The target is a nucleotide-binding universal stress protein of the UspA family, from Microbacteriaceae.

Target sequence: MNPDPDPTRVLVGVDGSASSVEALRYADGVSKALGRPLEVITTWVSPMSGGYYSRGEWPPEDDAQAAQRDAIATVFGDTPPPRLSARVVPGPAASTLIEESKTAGMLVLGSRGHGGFAGMMLGSVSSACAHHAHCPVLIVRGPAPDGAAASISAQQDAG

Starting 64-residue minibinder: MDEEYKKALEEFEQDEEADFILIFPPDYTDKEKEELFEEILPILSEIFPPRGRNPEVKFLKKEK

The predicted pose of the binder on its target:
């Protein structure tokens, strides 16, 4: 049994998508302001349990670790806060997060968009967690569509 | 399965000005929902830029 986890911890699911990075920003804000621990969960499917084997040269766990590390670096740079912990957990994302929610004060997830157009669709993970989680679920919309500054920067970086 | 959560999610998807939706488990009391919302709303208002609207809390179905 884990050492008495803080039931107010802010749990955030991160899969490396832009919407999950935005969810991490929100989760950090809530965690910081309320003085609650922040825990990042990223899941991966075991080849044995999912019936799938890795198709690439890297195991799914390594891909999940890289995506999680990249997301944390995107939000915090080189200095994530001491209240942050991160775990990479084997298993389906929805059922893993629902189980983790039994000992969390909040679960934060990104919504899944269709890109830059109208119509946002929640991913199957955030929908399942909204329905079944044992703690409140905060679903965060991804970043707004491109602004002019972002387009100009992309042109200059081509040099 | 729960029509209330589906309705709340659809409203969130349709309201492009809503930056987030907060969904509670069905066994949370109204007091517990209000207490958590009051703790986090000011924080969420600081994290995302105001758009002239504040998203309302959406709830999972209660027995009604």
């Amino acid at each position: 049994m884990n050492p008495d986890p803080d039931p107010t911890r802010v749990l955030v699911g991160v899969d490396g998508s832009a919407s999950s990075v935005e969810a991490l920003r929100y989760a950090d804000g809530v965690s910081k302001a309320l003085g609650r621990p922040l825990e990042v969960i990223t899941t991966w499917v075991s080849p044995m349990s999912g019936g799938y084997y890795s198709r690439g040269e890297w195991p799914p766990e390594d891909d999940a670790q890289a995506a999680q590390r990249d997301a944390i670096a995107t939000v915090f740079g080189d200095t994530p806060p001491p209240r942050l912990s991160a775990r990479v957990v084997p298993g389906p994302a929805a059922s893993t997060l629902i189980e983790e929610s039994k000992t969390a004060g909040m679960l934060v997830l990104g919504s899944r968009g269709h890109g830059g157009f109208a119509g946002m669709m929640l991913g199957s993970v955030s929908s399942a967690c909204a329905h079944h989680a044992h703690c409140p679920v905060l679903i965060v919309r991804g970043p707004a569509p491109d602004g002019a500054a972002a387009s100009i920067s992309a042109q200059q970086d081509a040099g | 399965m729960d029509e209330e959560y589906k309705k709340a999610l659809e409203e969130f998807e349709q309201d492009e000005e809503a930056d987030f939706i907060l969904i509670f488990p069905p066994d949370y009391t109204d007091k517990e929902k209000e207490e958590l919302f009051e703790e986090i709303l000011p924080i969420l208002s600081e994290i995302f830029p105001p758009r002239g609207r504040n998203p309302e809390v959406k709830f999972l179905k209660k027995e009604k």

Every structure and effect described here comes from computational prediction, and none has been measured.

Q: The claim is that D2S/I23V would impair recognition of the target. True?

A: Not true; predicted recognition stays steady, and the starting design remains the baseline. Binder D2, in the first helix, rests against target H131, a contact that serine gives up. On the binder's strand, valine does what I23 did, touching target A130 and hydrogen bonding to V137. That bond runs from backbone to backbone, so it can survive a shorter side chain.

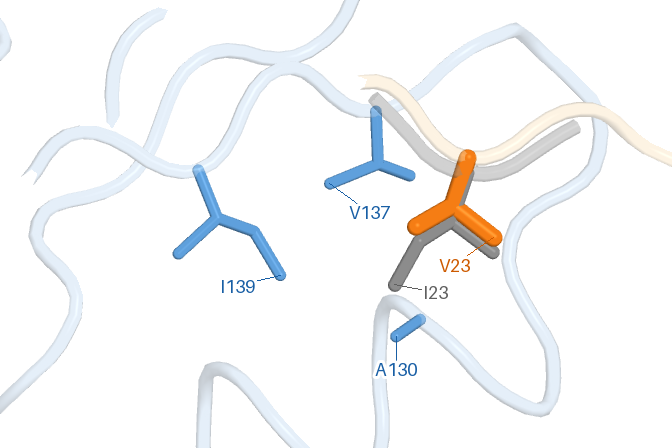
I23V beside target A130, V137 and I139, with the old side chain in gray, the new one in orange and target residues in blue. In every panel, a dashed line is a polar contact in that particular model; some don't hold up in repeat predictions, and the text doesn't count them.

Q: Does binding survive L9K/P25G/E39L intact?

A: Yes, predicted binding is about the same, and the baseline stays. Lysine at 9 leaves target L122 and only grazes S127. Glycine drops the contacts that binder P25 made with target H134, C135 and P136, while E39L swaps a salt bridge to target R36 for a greasy contact with L34. Binder K62 also reaches target H131 and A133, so gains may be offsetting losses.

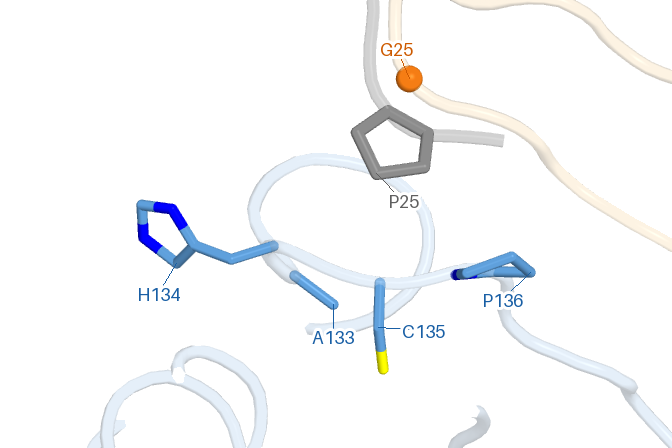
P25G with target A133, H134, C135 and P136.

Q: Does E13Y/I40Y strengthen the binder's hold on the target?

A: No, the modelled hold stays roughly where it was, and neither substitution is kept. E13 lay against target M121, whereas tyrosine only brushes S111, R112, L122 and R141. In the second helix, Y40 keeps target M106 and adds L34, but binder L36 loses M106 and P136. The bigger rings seem to redistribute contact without improving it.

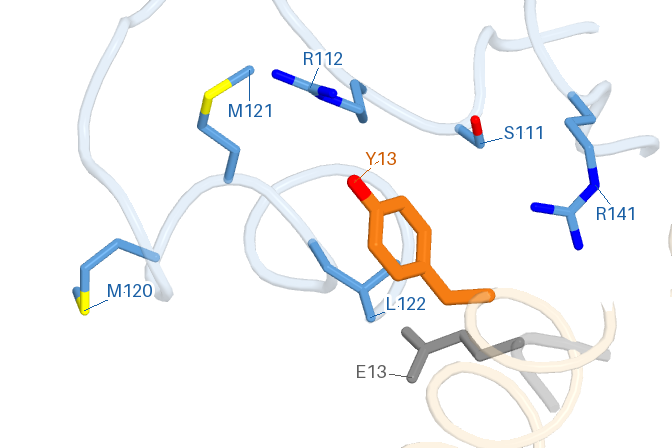
E13Y among target S111, R112, M120, M121, L122 and R141.

Q: Is binding preserved, improved or reduced following I21L/K62R?

A: Improved, in the prediction, and this candidate becomes the baseline. Leucine at 21 retains both the backbone pairing and the side-chain contact with target I139. The visible change is near the binder's C-terminus. K62 had no stable partner, but R62 lies against target H131 and H132 and hydrogen bonds to the backbone of H131 and A133. Arginine's broad, donor-rich tip suits exposed carbonyls, making it a plausible source of the gain, though the two substitutions are not tested apart.

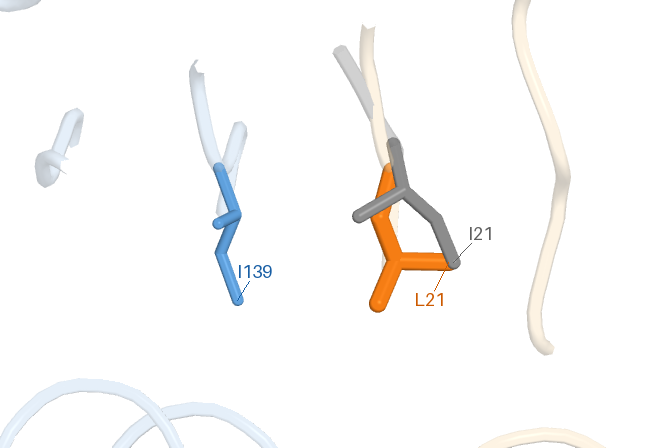
I21L next to target I139.

Q: Is complex formation favoured or disfavoured by Y5V/I43V?

A: Favoured, by the prediction, so both join the baseline. Binder Y5 touched target H131 and hydrogen bonded to the backbone of A130 and H131; valine replaces those bonds with nonpolar contact on the same residues. V43 still meets G29, V30 and A33 on a target helix but lets go of L34. Meanwhile, binder F12 gains target I139, and D15 recovers a backbone hydrogen bond to R141. Smaller side chains may let the binder settle more comfortably.

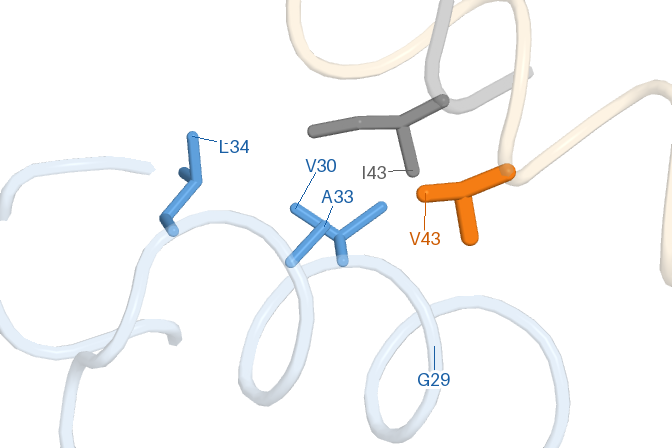
I43V facing target G29, V30, A33 and L34.

Q: What does L22I/R51H do to binding?

A: It leaves predicted binding essentially unchanged, and the baseline stands. Strand position 22 meets target L138 with either leucine or isoleucine, two hydrophobes of equal size. Loop position 51 has no lasting target contact before or after.

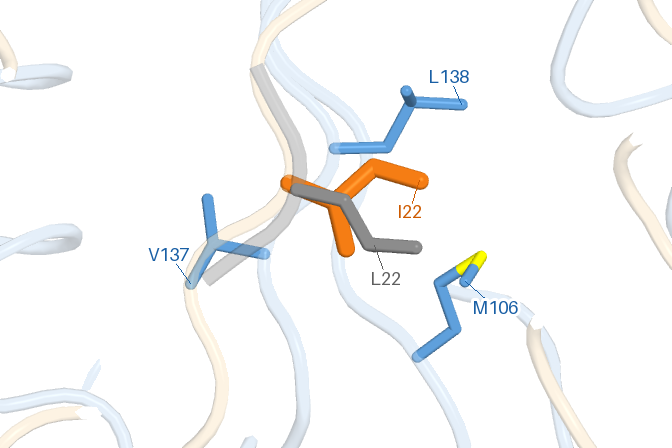
L22I near target M106, V137 and L138.

Q: Suppose someone says K6R/I23V would impair recognition. Are they right?

A: No; computed recognition holds steady, and the pair is set aside. Lysine and arginine at binder position 6 both merely skim target H131. V23 again keeps A130 and the backbone bond to V137. Binder E13 loses a hydrogen bond to the backbone of target M121, at no apparent cost.

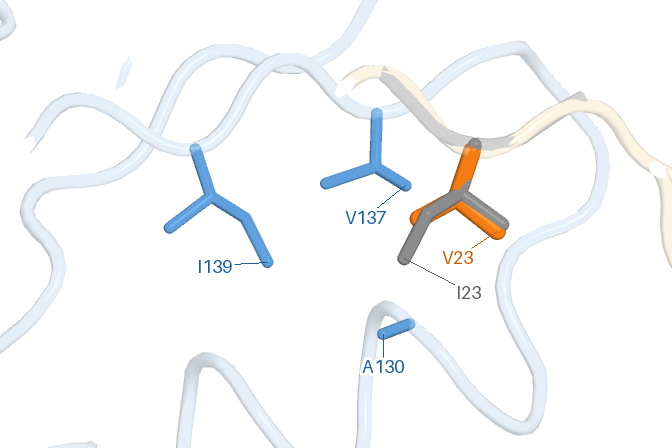
I23V with target A130, V137 and I139.

Q: Does binding come through D2K/F48K intact?

A: Yes, it is predicted to, with no gain to move the baseline. Reversing the charge at position 2 leaves the same faint touch on target H131. Binder F48 hardly reached target Y26, while lysine lies against it, as its long hydrocarbon stem allows. Both positions appear peripheral.

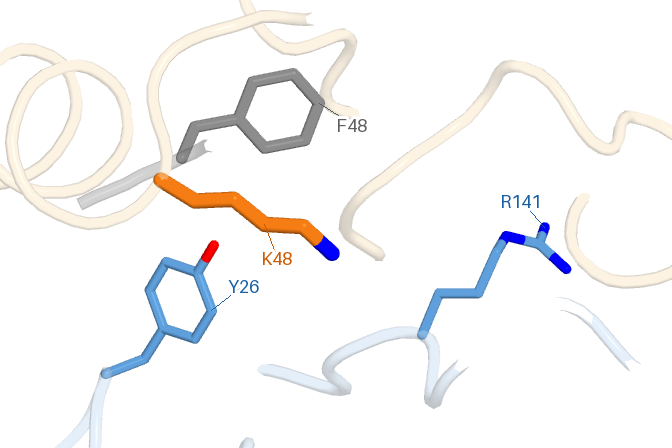
F48K with target Y26 and R141.

Q: Does L21A/F48M tighten the binder's grip?

A: No, predicted binding gets weaker, and the candidate is dropped. Alanine keeps the backbone pairing with target I139 but loses leucine's side-chain contact with it. M48 gains contact with target Y26, much as lysine did harmlessly. That makes the lost hydrophobic bulk at 21 the likelier cause.

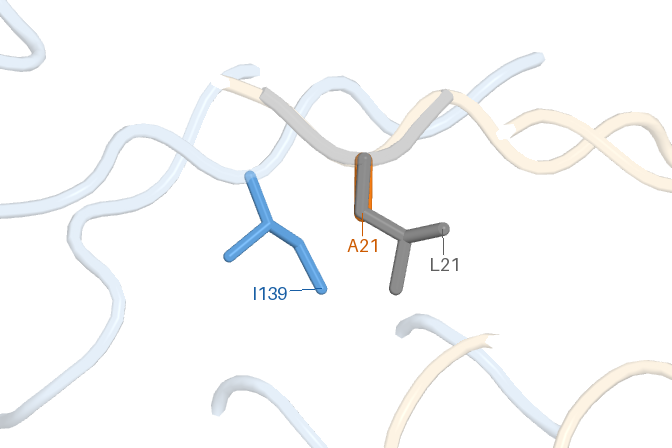
L21A beside target I139.

Q: Following V5W/L22I/F24Y, is binding preserved, improved or reduced?

A: Reduced, according to the prediction, so the baseline is retained. W5 contacts target A130 and H131 as valine did, but neighbouring binder L9 loses target S127, suggesting that the large ring disturbs the helix's seating. I22 still meets target L138 and was tolerated earlier. Y24 only grazes target P136, where phenylalanine sat firmly. Either new aromatic could be responsible.

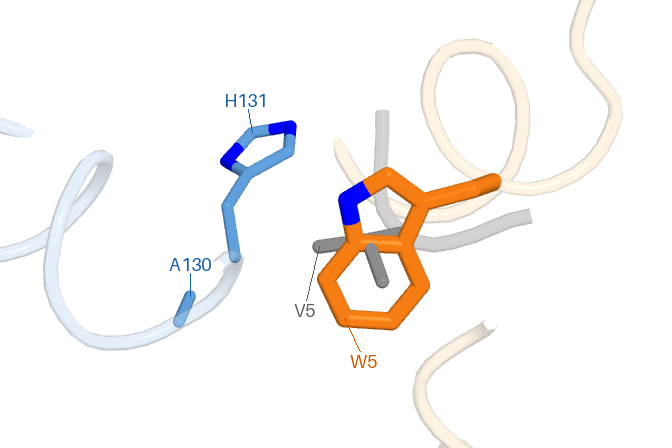
V5W against target A130 and H131.

Q: Does L9A/A18V/F48Y favour or disfavour complex formation?

A: Neither; predicted formation is about the same, and nothing carries forward. Alanine at 9 keeps target L122 but gives up S127 and A130. Loop residue 18 bonds to target R141 through backbone either way, and Y48 is as marginal on Y26 as phenylalanine was. Binder F12 picks up target S111 and R62 bonds to the A130 backbone, perhaps compensating for the smaller residue at 9.

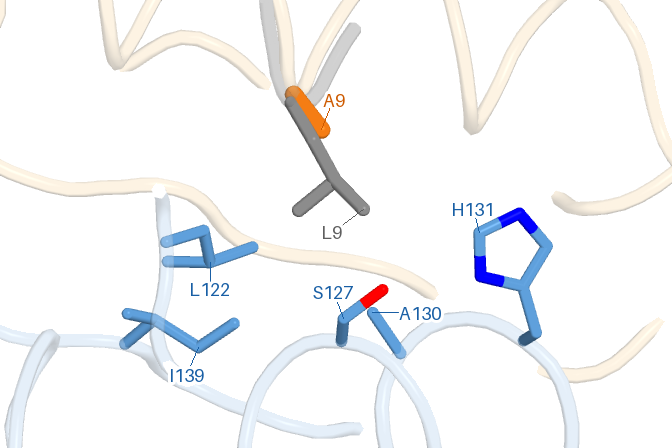
L9A with target L122, S127, A130, H131 and I139.

Q: How does K6F/L21N affect binding?

A: It impairs modelled binding and is discarded. F6 loses what little contact lysine had with target H131. N21, like alanine before it, pairs with the backbone of target I139 but loses the side-chain contact, and a polar amide is a poor partner for isoleucine. Binder V5 also slips off target A130, and D15 loses its bond to R141. Two weaker candidates now share the loss of a sizeable hydrophobe at 21, although each has another substitution.

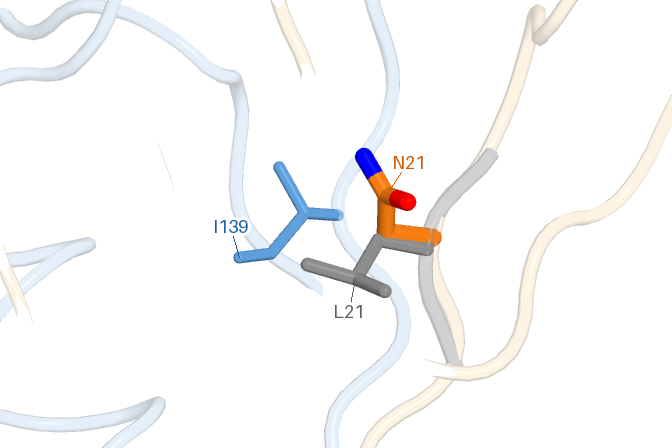
L21N next to target I139.

Q: True or false: F12W/E16K would impair recognition?

A: True, predicted recognition is impaired, and the baseline is unchanged. Binder F12 touches target L122, I139 and R141, with a backbone hydrogen bond to R141. Tryptophan keeps the I139 and R141 interactions but trades L122 for S111, so its wider ring may fit less well. Residue 16 stays at the fringe of R141, yet turning it positive beside an arginine could also be unfavourable.

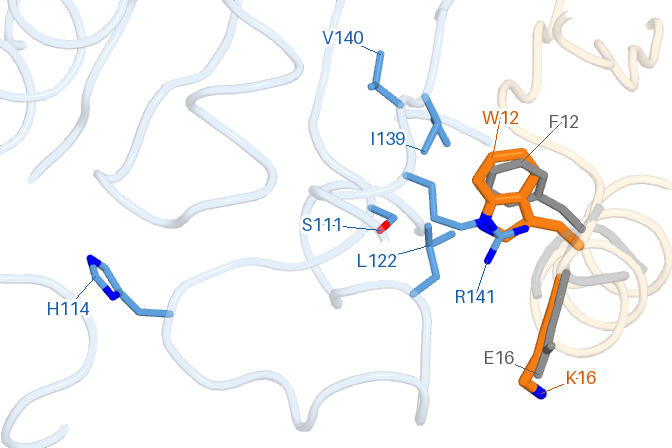
F12W and E16K with target S111, H114, L122, I139, V140 and R141.

Q: Does binding survive L9Y/F20H/R51I?

A: No, it is predicted to weaken sharply, and the candidate is dropped. Binder F20 spans target Y26, L138 and V140. Histidine touches and hydrogen bonds to Y26 but abandons the two aliphatic residues, and binder L44 loses L138 too. Y9 keeps target L122 and S127 while exchanging A130 for S126, and position 51 stays off the interface. Uncovering the hydrophobic patch around L138 is a likely explanation, though the bulky tyrosine may contribute.

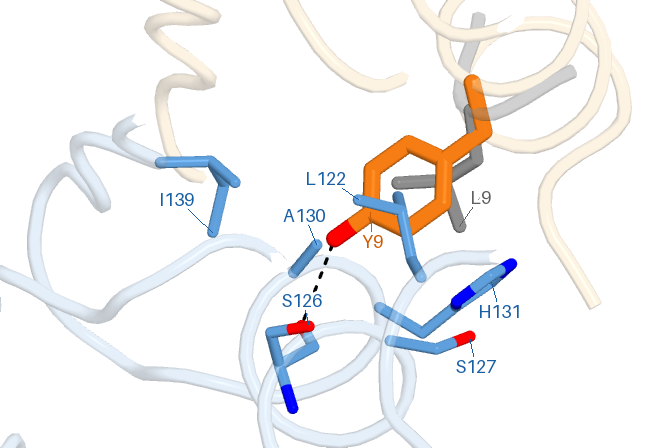
L9Y among target L122, S126, S127, A130, H131 and I139.

Q: Does I23V/L44I strengthen the hold on the target?

A: No, computed binding stays about level, and the baseline remains. V23 once more preserves its contacts with target A130 and V137. In the second helix, I44 bridges target Y26 and L138 just as leucine did. These conservative swaps change little, apart from binder V43 losing target A33.

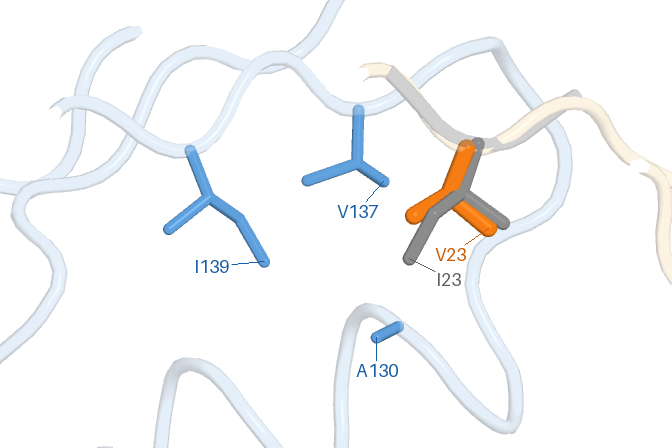
I23V alongside target A130, V137 and I139.

Q: Is binding preserved, improved or reduced by A18I/L44I?

A: Improved, as modelled, and both enter the baseline. I18 keeps alanine's backbone hydrogen bond to target R141, and I44 keeps Y26 and L138. Binder F12 gains target S111, while E13 loses its bond to M121. L44I brought no gain alongside I23V, which hints at a role for A18I or the combination, but the contacts do not explain the improvement.

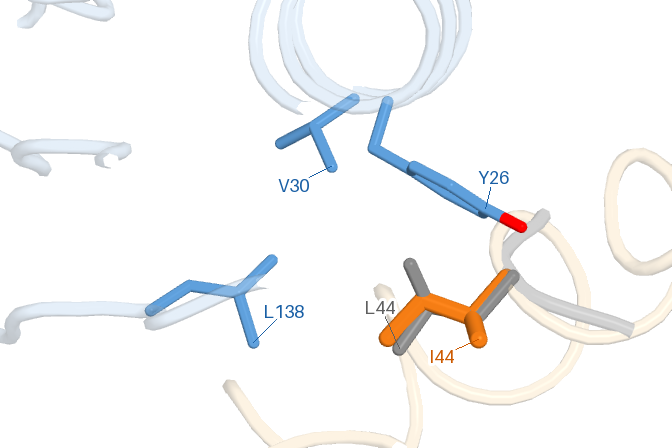
L44I with target Y26, V30 and L138.

Q: Is complex formation favoured or disfavoured by M1P/L9I/E32Q?

A: Favoured, in the prediction, making this the new baseline. Binder positions 1 and 32 have no persistent target contact in either form. I9 stays on target L122 and S127 but no longer reaches A130. With no contact gained, the reason is unclear; a subtler fit or an effect within the binder is possible.

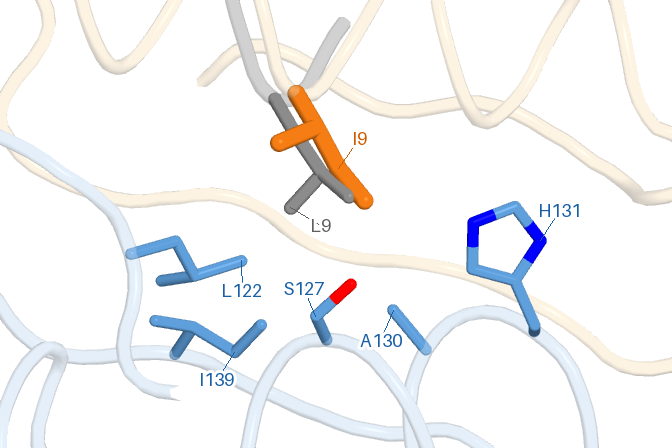
L9I with target L122, S127, A130, H131 and I139.

Q: What does P25I/E39L do to binding?

A: It leaves predicted binding much as it was, and is not adopted. Isoleucine at 25 keeps target H134 and C135 but loses P136. E39 already leans on target L34 in this baseline, and leucine does likewise. Together with the earlier glycine candidate, this suggests that the binder's loop does not depend on proline here.

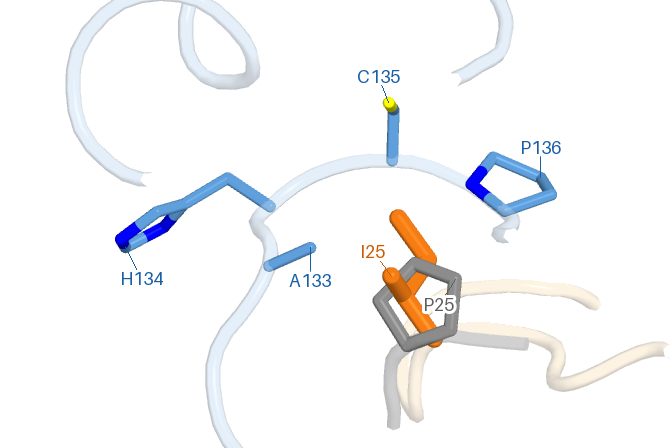
P25I beside target A133, H134, C135 and P136.

Q: The claim is that K6R/D19A would impair recognition. True?

A: True, predicted recognition suffers, so the baseline stays. R6 skims target H131 as lysine did, and A19 retains the backbone pairing with R141. Binder V43 loses target V30. Since K6R was tolerated in an earlier candidate, suspicion falls on D19A. Aspartate may offer helpful negative charge near R141 or shape the binder's loop, though no direct side-chain contact confirms this.

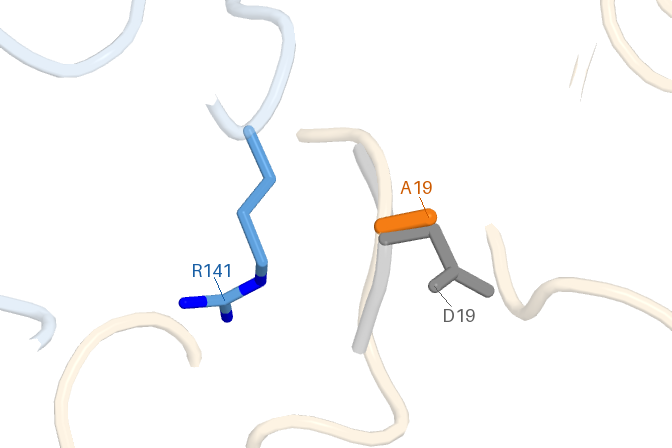
D19A next to target R141.

The best design overall is the baseline reached with M1P/L9I/E32Q, which also carries I21L/K62R, Y5V/I43V and A18I/L44I. Its modelled interface is confident, and it is predicted to bind far better than the starting design.

Final sequence: PDEEVKKAIEEFEQDEEIDFLLIFPPDYTDKQKEELFEEILPVISEIFPPRGRNPEVKFLKREK

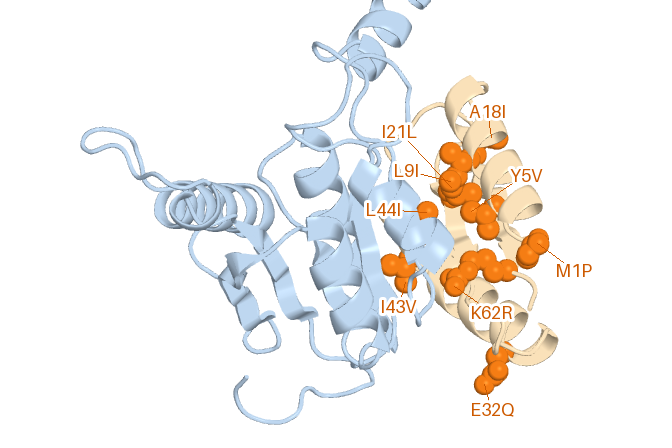
The final complex, with the target in pale blue, the binder in pale orange and side chains that differ from the start as orange spheres.

What does this target want from a binder? The predictions favour backbone pairing along its strand edge, with binder residues 19, 21 and 23 bonded to target R141, I139 and V137. Hydrophobic side chains flank that pairing: F20 over target Y26, L138 and V140, leucine or isoleucine at 21 against I139 and at 22 against L138, and isoleucine or valine at 23 against A130. F24 meets target P136.

On the first helix, the predictions favour compact V5 against target A130 and H131, I9 against L122 and S127, and F12 between L122, I139 and R141. On the second, V43 and I44 cover the target's surface from Y26, G29 and V30 across to L138. The favoured design also has I18 and D19 beside target R141, and R62 bonding to the backbone of H131 and A133. Binder positions 2, 25, 39, 48 and 51 appear more forgiving.

The changes to avoid are those seen in candidates predicted to bind less well: alanine or asparagine at 21, histidine at 20, larger aromatics at 5, 9, 12 or 24, lysine at 16, and removal of the aspartate at 19. Each came with other substitutions, so individual blame remains an inference.